# Side-chain requirements of a nanobody against a mannose-6-phosphate isomerase type II C-terminal domain-containing protein

Target sequence: MTPFKRNIETFTVERPWGRFEQFTQNEVTTVKLHFIEPNKSLSLQYHNHRDELWHIVSGYPILTIGENKINAKPGDEFMIAKLEKHRIEAKDDVVQLLEISYDNNFDEEDIIRIEDKYGRA

Starting nanobody sequence: QVQLVESGGGLVQAGGSLRLSCAASGRTSSLFLMGWFRQAPGKEREFVAAIRLRSGTTYYADSVKGRFTISRDNAKNTVYLQMNSLKPEDTAVYYCAASIVSRDSADESDYHYWGQGTQVTVSS

Predicted complex (target, then binder):
């Protein structure tokens, strides 16, 4: 049984000029912004050694996380644990996905592709 | 990948109390929000209460505010609903639900895992 991991959630702080949202503090991370063209998708995949935070910056993609398919919208966040299969698929709009990987030794080759529409599996 | 198991339902007199439990198992690290819905005979299922698992922030339907308290025990992956001052109109099947999206919602369509339900009957 996996306990609830990372007992800290992302948070928003209101200020007179607006607000900020904080995703991490003093953690080793790798951060990527993905631009997914309409009707394109990432592979269905998982990672052996890292957890990822996914934040939808823009677009209305369909996410697969484990056995769930989710219609997501801007501002939605998801924590994807290591070994959890996942995919994001753009519909009619470009999707901007902020990915924060929590791993002291990030390895781009730590990827197992289950389904890949582009022949890389 | 996540299973939810409710317990603690039963028959209770009006004015009494019950405590429901919902134990989560499986890949629970993806869960952001857990809560309770209820369905009385002949009615639509309605939101009761929810809790953000990491922060402990709670949300309640107006009909239960001040009487029901939702809480969590992260070490046991369990959420509780303490129901006080029960009324006959609280009679329903109570369902535990969990969401993997980080947004607050009283809409059942935003919940991705569901328990089997536990009956609560409040007699007058």
């Amino acid at each position: 049984m996996t306990p609830f991991k990372r007992n800290i959630e992302t948070f928003t702080v209101e200020r007179p000029w607006g607000r900020f949202e904080q995703f991490t503090q003093n953690e080793v991370t790798t951060v990527k912004l993905h631009f997914i063209e309409p009707n394109k998708s990432l592979s269905l995949q998982y990672h052996n050694h890292r957890d990822e935070l996914w934040h939808i910056v823009s677009g209305y993609p369909i996410l697969t996380i484990g056995e769930n398919k989710i219609n997501a919208k801007p501002g939605d966040e998801f924590m994807i644990a290591k070994l959890e299969k996942h995919r994001i698929e753009a519909k009619d709009d470009v999707v901007q996905l902020l990915e924060i990987s929590y791993d002291n030794n990030f390895d781009e080759e730590d990827i197992i592709r289950i389904e890949d529409k582009y022949g890389r599996a | 990948q996540v299973q939810l198991v409710e317990s603690g339902g039963g028959l209770v007199q009006a004015g009494g109390s019950l405590r429901l439990s919902c134990a989560a198992s499986g890949r629970t690290s993806s869960l952001f929000l857990m809560g309770w819905f209820r369905q009385a005979p002949g009615k639509e299922r309605e939101f009761v209460a929810a809790i953000r698992l990491r922060s402990g922030t709670t949300y309640y339907a107006d009909s239960v505010k001040g009487r029901f308290t939702i809480s969590r025990d992260n070490a046991k992956n369990t959420v509780y609903l303490q129901m006080n001052s029960l009324k006959p109109e609280d009679t329903a099947v109570y369902y535990c639900a969990a969401s993997i999206v980080s947004r607050d919602s009283a809409d059942e369509s935003d919940y991705h895992y569901w328990g089997q339900g536990t009956q609560v009957t409040v007699s007058s």

The site on this isomerase-domain protein combines an N-terminal loop, bearing F4 and E9, with a stretch of strands and loops from I65 to E84. There, hydrophobic target residues such as I70, F78 and M79 lie among the acidic D76, E77 and E84.

Each variant is built on, and compared with, the best design so far, called the template. Numbering is sequential along each chain and follows no antibody scheme. Nothing has been assayed: all structures and effects on binding are computational predictions.

## 1. R52L

R52L, in CDR2, is predicted to be deleterious. The arginine forms a salt bridge with target E9, which leucine cannot replace. Losing that pair is a plausible cause, although the variant has no reliable pose to inspect.

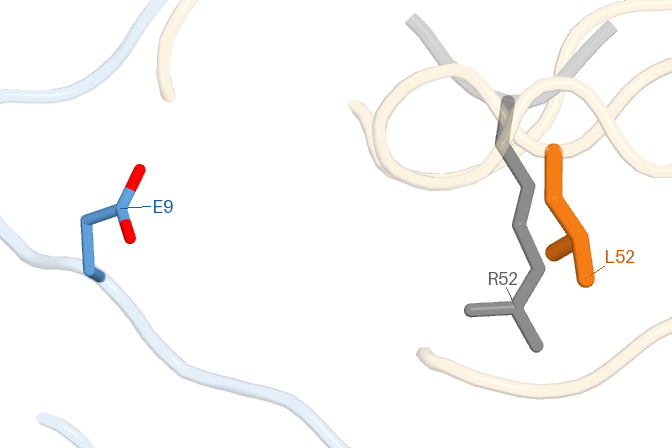
R52L is shown near target E9, with the old side chain in gray, the new one in orange and the target in blue. Only one of the repeated predictions is pictured each time, with dashes for its possible hydrogen bonds; some don't hold up in repeat predictions, and the text doesn't count them.

## 2. F32L/L53S/R103K

With F32L/L53S/R103K, the modelled interface deteriorates sharply. In the template, CDR1 F32 rests against target F78 and M79, CDR2 L53 touches target F4, and CDR3 R103 pairs with target D76. Reduced hydrophobic contact may be responsible, but the pose is uncertain and the three effects cannot be separated.

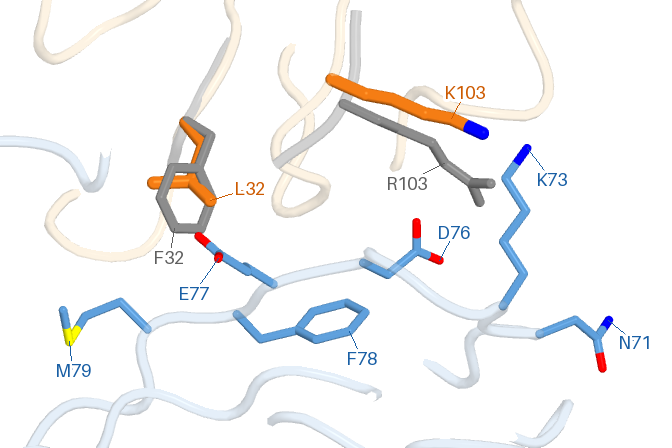
R103K and F32L are overlaid on the template's pose, near target K73, D76, F78 and M79.

## 3. T28S/S29A/S102A

The prediction for T28S/S29A/S102A is deleterious, with no dependable pose. In the template's CDR1, T28 hydrogen-bonds to the target T2 backbone and contacts target F4, while S29 only grazes the surface. CDR3 S102 lies against target E77. Each substitution trims a methyl or hydroxyl group, and any of these losses could matter.

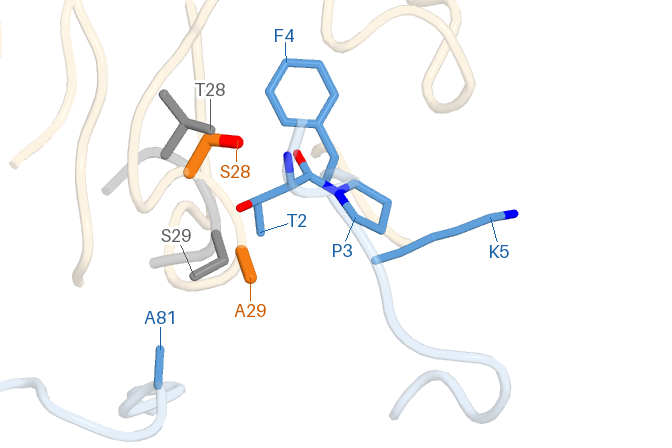
S29A and T28S are shown with target T2, P3, F4, K5 and A81.

## 4. F32H/Y113N

F32H/Y113N is predicted to be strongly deleterious. Histidine puts a polar ring where phenylalanine meets target F78 and M79, and asparagine is probably too short to keep the hydrogen bond from CDR3 Y113 to target N68. With the pose unresolved, both explanations are tentative.

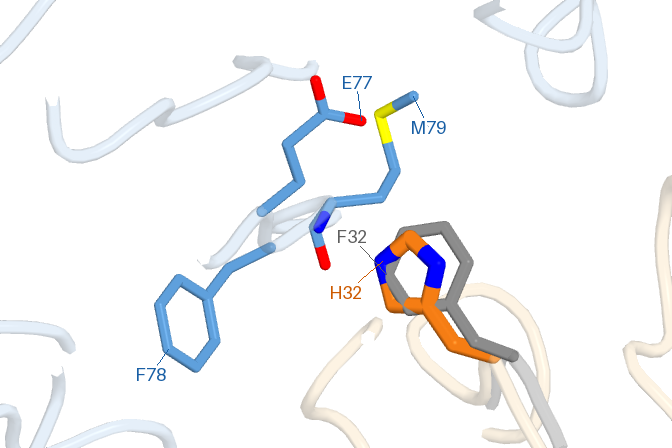
F32H is shown beside target E77, F78 and M79.

## 5. L31Q/I100G/R103Y

The modelled interface deteriorates greatly under L31Q/I100G/R103Y, and the binder cannot be placed reliably. CDR1 L31 only brushes target F4, whereas CDR3 I100 sits against target I65, N68 and I70. Glycine removes that side chain and may loosen the loop, while tyrosine at 103 cannot form a salt bridge with target D76.

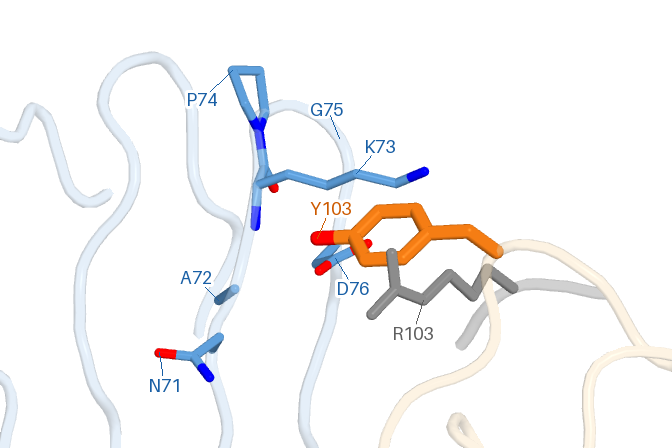
R103Y is overlaid on the template's pose, along target residues N71 to D76.

## 6. L31I/R103E

A strongly deleterious effect is predicted for L31I/R103E. The first substitution is conservative and peripheral, but the second reverses the charge facing target D76. Repulsion is a reasonable inference, although R103E is not tried alone and the new contacts are uncertain.

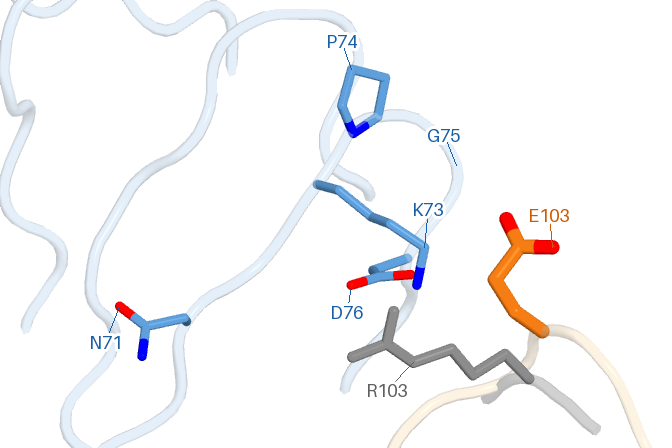
R103E is shown near target N71, K73 and D76.

## 7. S102T

S102T alone is predicted to be deleterious, and yields no trustworthy pose. The serine shares a backbone-to-backbone hydrogen bond with target E77. Threonine keeps the hydroxyl but branches at the β-carbon, which may crowd this close approach of the main chains.

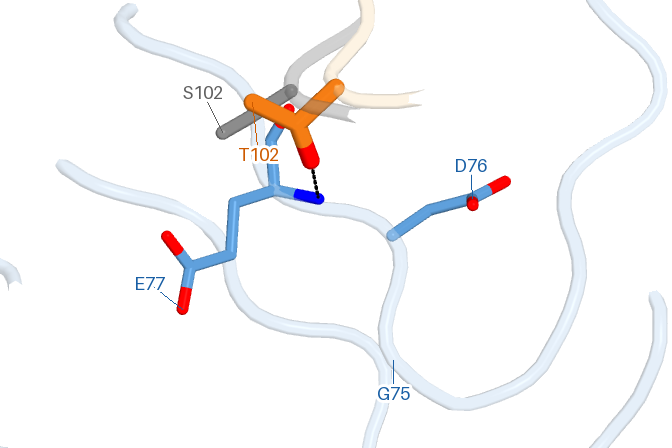
S102T is shown beside target G75, D76 and E77.

## 8. R27F/S102N

With R27F/S102N the modelled interface improves, and this variant becomes the template. CDR1 position 27 trades a salt bridge with target E84 for packing across target A81, L83 and E84, a partly nonpolar surface suited to a ring. N102 keeps the backbone bond to target E77 and adds hydrogen bonds to target T10 and E77.

Elsewhere, binder R54 gains a bond to the target I8 backbone, while binder Q1 and R103 lose packing against target E67 and K73, respectively. Either substitution could supply the net gain.

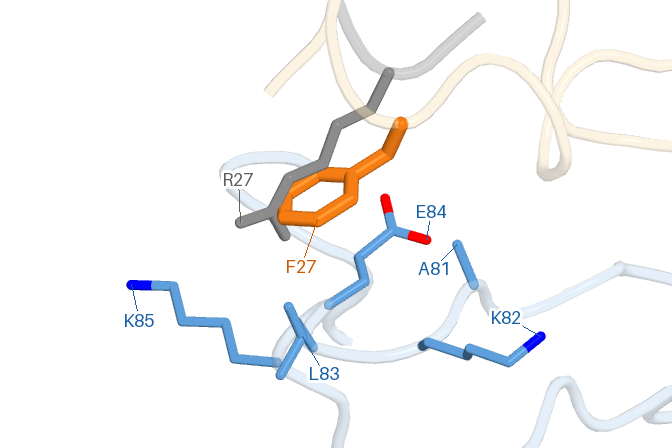
R27F is shown against target residues A81 to K85.

## 9. S30N/R52E

S30N/R52E causes the modelled interface to deteriorate. In CDR1, N30 turns marginal contacts into packing with target M79 and a hydrogen bond to target E84. However, E52 loses the salt bridge to target E9, and binder N102 loses its bond to target T10. Together with R52L, this points to the loss of arginine as the likelier cause.

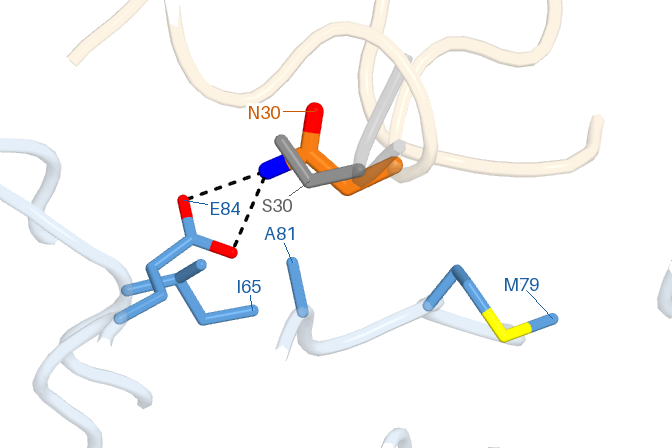
S30N is shown with target I65, M79, A81 and E84.

## 10. F32N

F32N is predicted to be highly deleterious. The small, polar asparagine only skims target E77, F78 and M79, where phenylalanine packed against the latter two. Binder H112 also loses contact with target I70. This single substitution suggests that the patch needs a large hydrophobic partner.

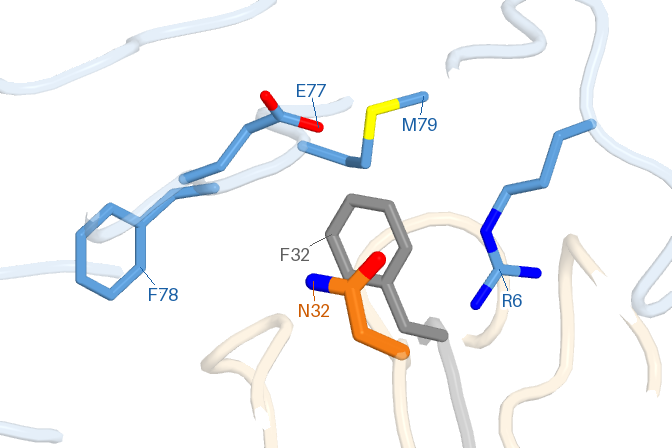
F32N is shown with target R6, E77, F78 and M79.

## 11. R103K

R103K is predicted to be roughly neutral, and the template keeps its arginine. Lysine makes no persistent contact, giving up the salt bridge with target D76 but also the proximity to the like-charged target K73, effects that may cancel. The large loss in variant 2 therefore more probably reflects F32L or L53S, although the template differs.

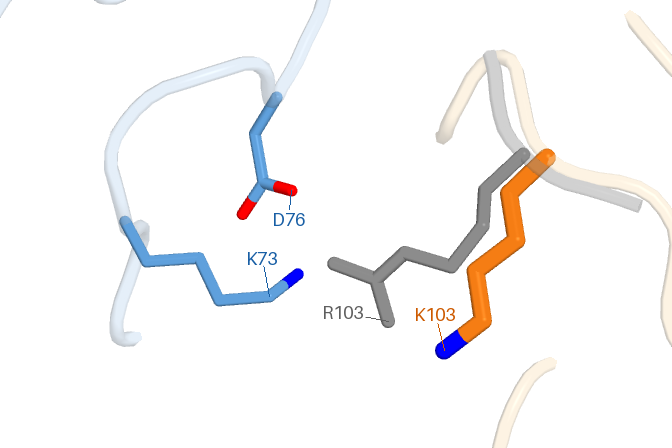
R103K is shown near target K73 and D76.

## 12. S29A/F32W/I100L

S29A/F32W/I100L is predicted to be beneficial, and all three substitutions are carried forward. W32 retains target F78 and M79 and also reaches the target's L53. L100 keeps the same partners as isoleucine, A29 remains marginal, and binder Q1 regains target E67. The broader indole ring is an attractive explanation, but its contribution is not isolated.

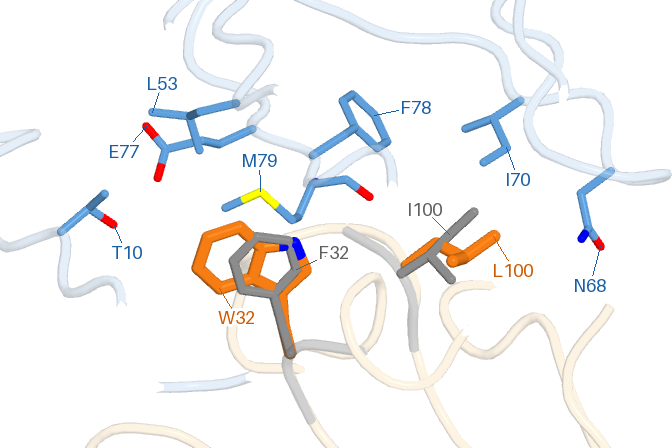
I100L and F32W are shown among target L53, N68, I70, F78 and M79.

## 13. L31A/V101I

Under L31A/V101I, the modelled interface deteriorates. Binder position 31 has no lasting contact before or after. In CDR3, V101 touches target D76 and F78, whereas isoleucine retains only F78. The larger side chain may fit poorly, though L31A could also alter the shape of CDR1.

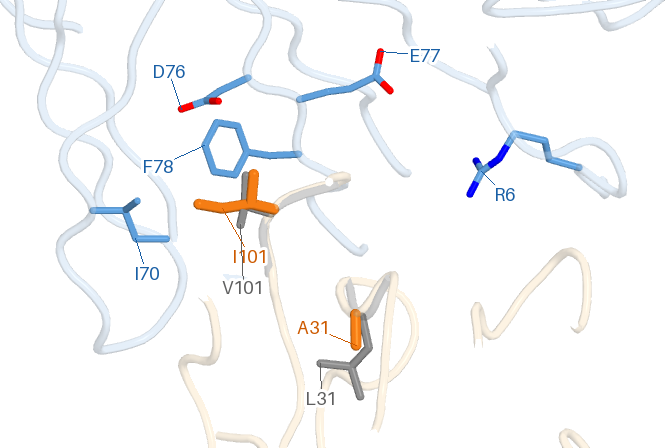
V101I and L31A are shown with target R6, I70, D76, E77 and F78.

## 14. L53I/R103I/H112D

The combination L53I/R103I/H112D is predicted to be deleterious. Binder I53 gains contact with target F4, but I103 loses the salt bridge to target D76. In CDR3, D112 scarcely reaches target I70, against which histidine packed. A carboxylate suits that nonpolar neighbour poorly, which may account for part of the loss.

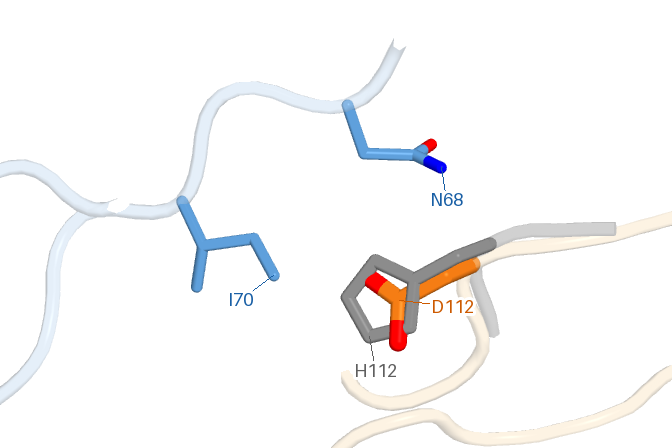
H112D is shown beside target N68 and I70.

## 15. F27R

The reversion F27R makes the modelled interface deteriorate. Arginine restores the salt bridge with target E84 and bonds to the target L83 backbone, but gives up target A81, and binder S30 loses its hydrogen bond to target E84. This comparison isolates a preference for phenylalanine, perhaps because it covers the loop while leaving the acid available to S30.

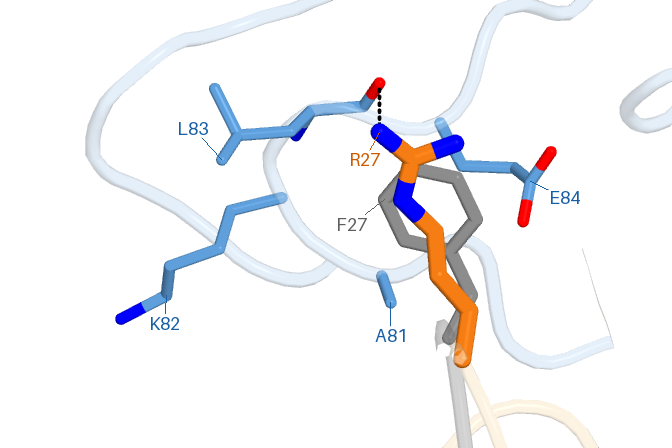
F27R is shown against target A81, K82, L83 and E84.

## 16. S105T

S105T leaves the modelled interface essentially unchanged and is not retained. Neither side chain at this CDR3 position engages the target consistently, which probably explains the tolerance.

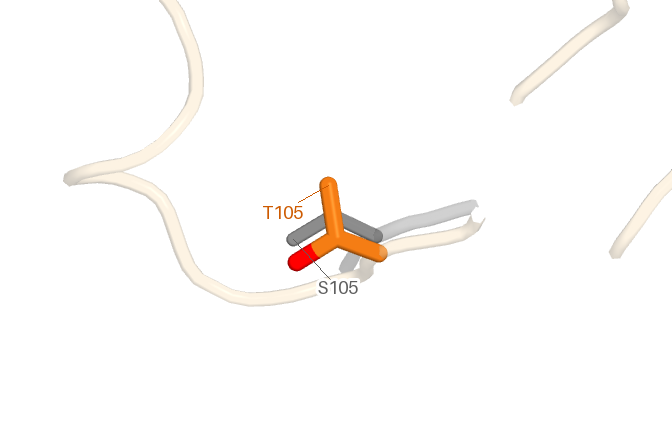
S105T is shown, with no target residue close enough to draw.

## 17. Y111F

Y111F is predicted to be beneficial and enters the template. Neither ring at this CDR3 position makes sustained target contact. Elsewhere, binder W32 gains packing against target E77, and binder R103 gains packing against target K73 and a bond to the target N71 backbone. Removing the hydroxyl may let the loop settle differently, but direct contacts offer no explanation.

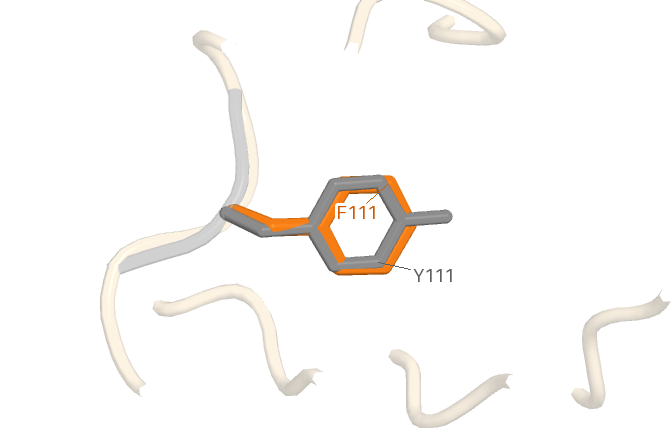
Y111F is shown, with no target residue within drawing range.

## 18. A106L

The modelled interface improves with A106L, which is also kept. This CDR3 residue has no stable target contact in either form. The gains arise elsewhere: binder T28 and N77 hydrogen-bond to the target T2 backbone, and N77 also meets target P3. How leucine would produce them is unclear.

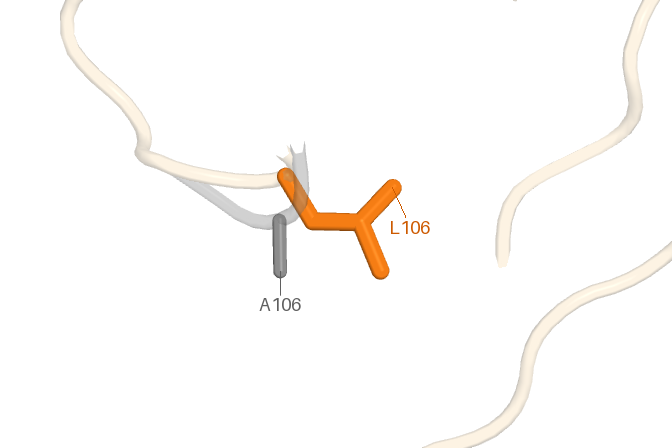
A106L is shown, with no target residue near enough to appear.

## The resulting design

The best design carries R27F/S29A/F32W/I100L/S102N/A106L/Y111F. Its interface is modelled with confidence and is predicted to be far better than the starting one.

Final sequence: QVQLVESGGGLVQAGGSLRLSCAASGFTASLWLMGWFRQAPGKEREFVAAIRLRSGTTYYADSVKGRFTISRDNAKNTVYLQMNSLKPEDTAVYYCAASLVNRDSLDESDFHYWGQGTQVTVSS

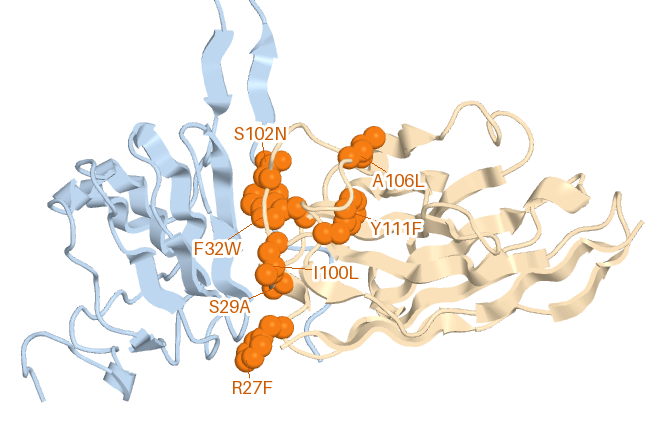
The final complex is shown with the target in pale blue, the binder in pale orange and the side chains that differ from the start as orange spheres.

## What the predictions favor

The predictions favor two aromatic residues in CDR1: a large hydrophobic ring at 32, over target F78 and M79, and phenylalanine rather than arginine at 27, against target A81, L83 and E84. In the final model, target F4 is surrounded by binder T28, M34 and L53, together with framework A24, N74 and N77.

In CDR3, they favor leucine or isoleucine at 100 against target I65 and I70, valine at 101, and a polar residue without β-branching, such as asparagine, at 102 beside target E77. Arginine and lysine fare similarly at 103, while binder H112 and Y113 engage target I70 and N68. Several of these preferences rest on combined substitutions. L106 and F111 each help individually, apparently by an indirect route.

The predictions argue against a small or polar residue at 32, threonine at 102 and, less certainly, glycine at 100 or an acid at 103 or 112. They also disfavor replacing binder R52 with leucine or glutamate, even though its salt bridge to target E9 is not among the final contacts.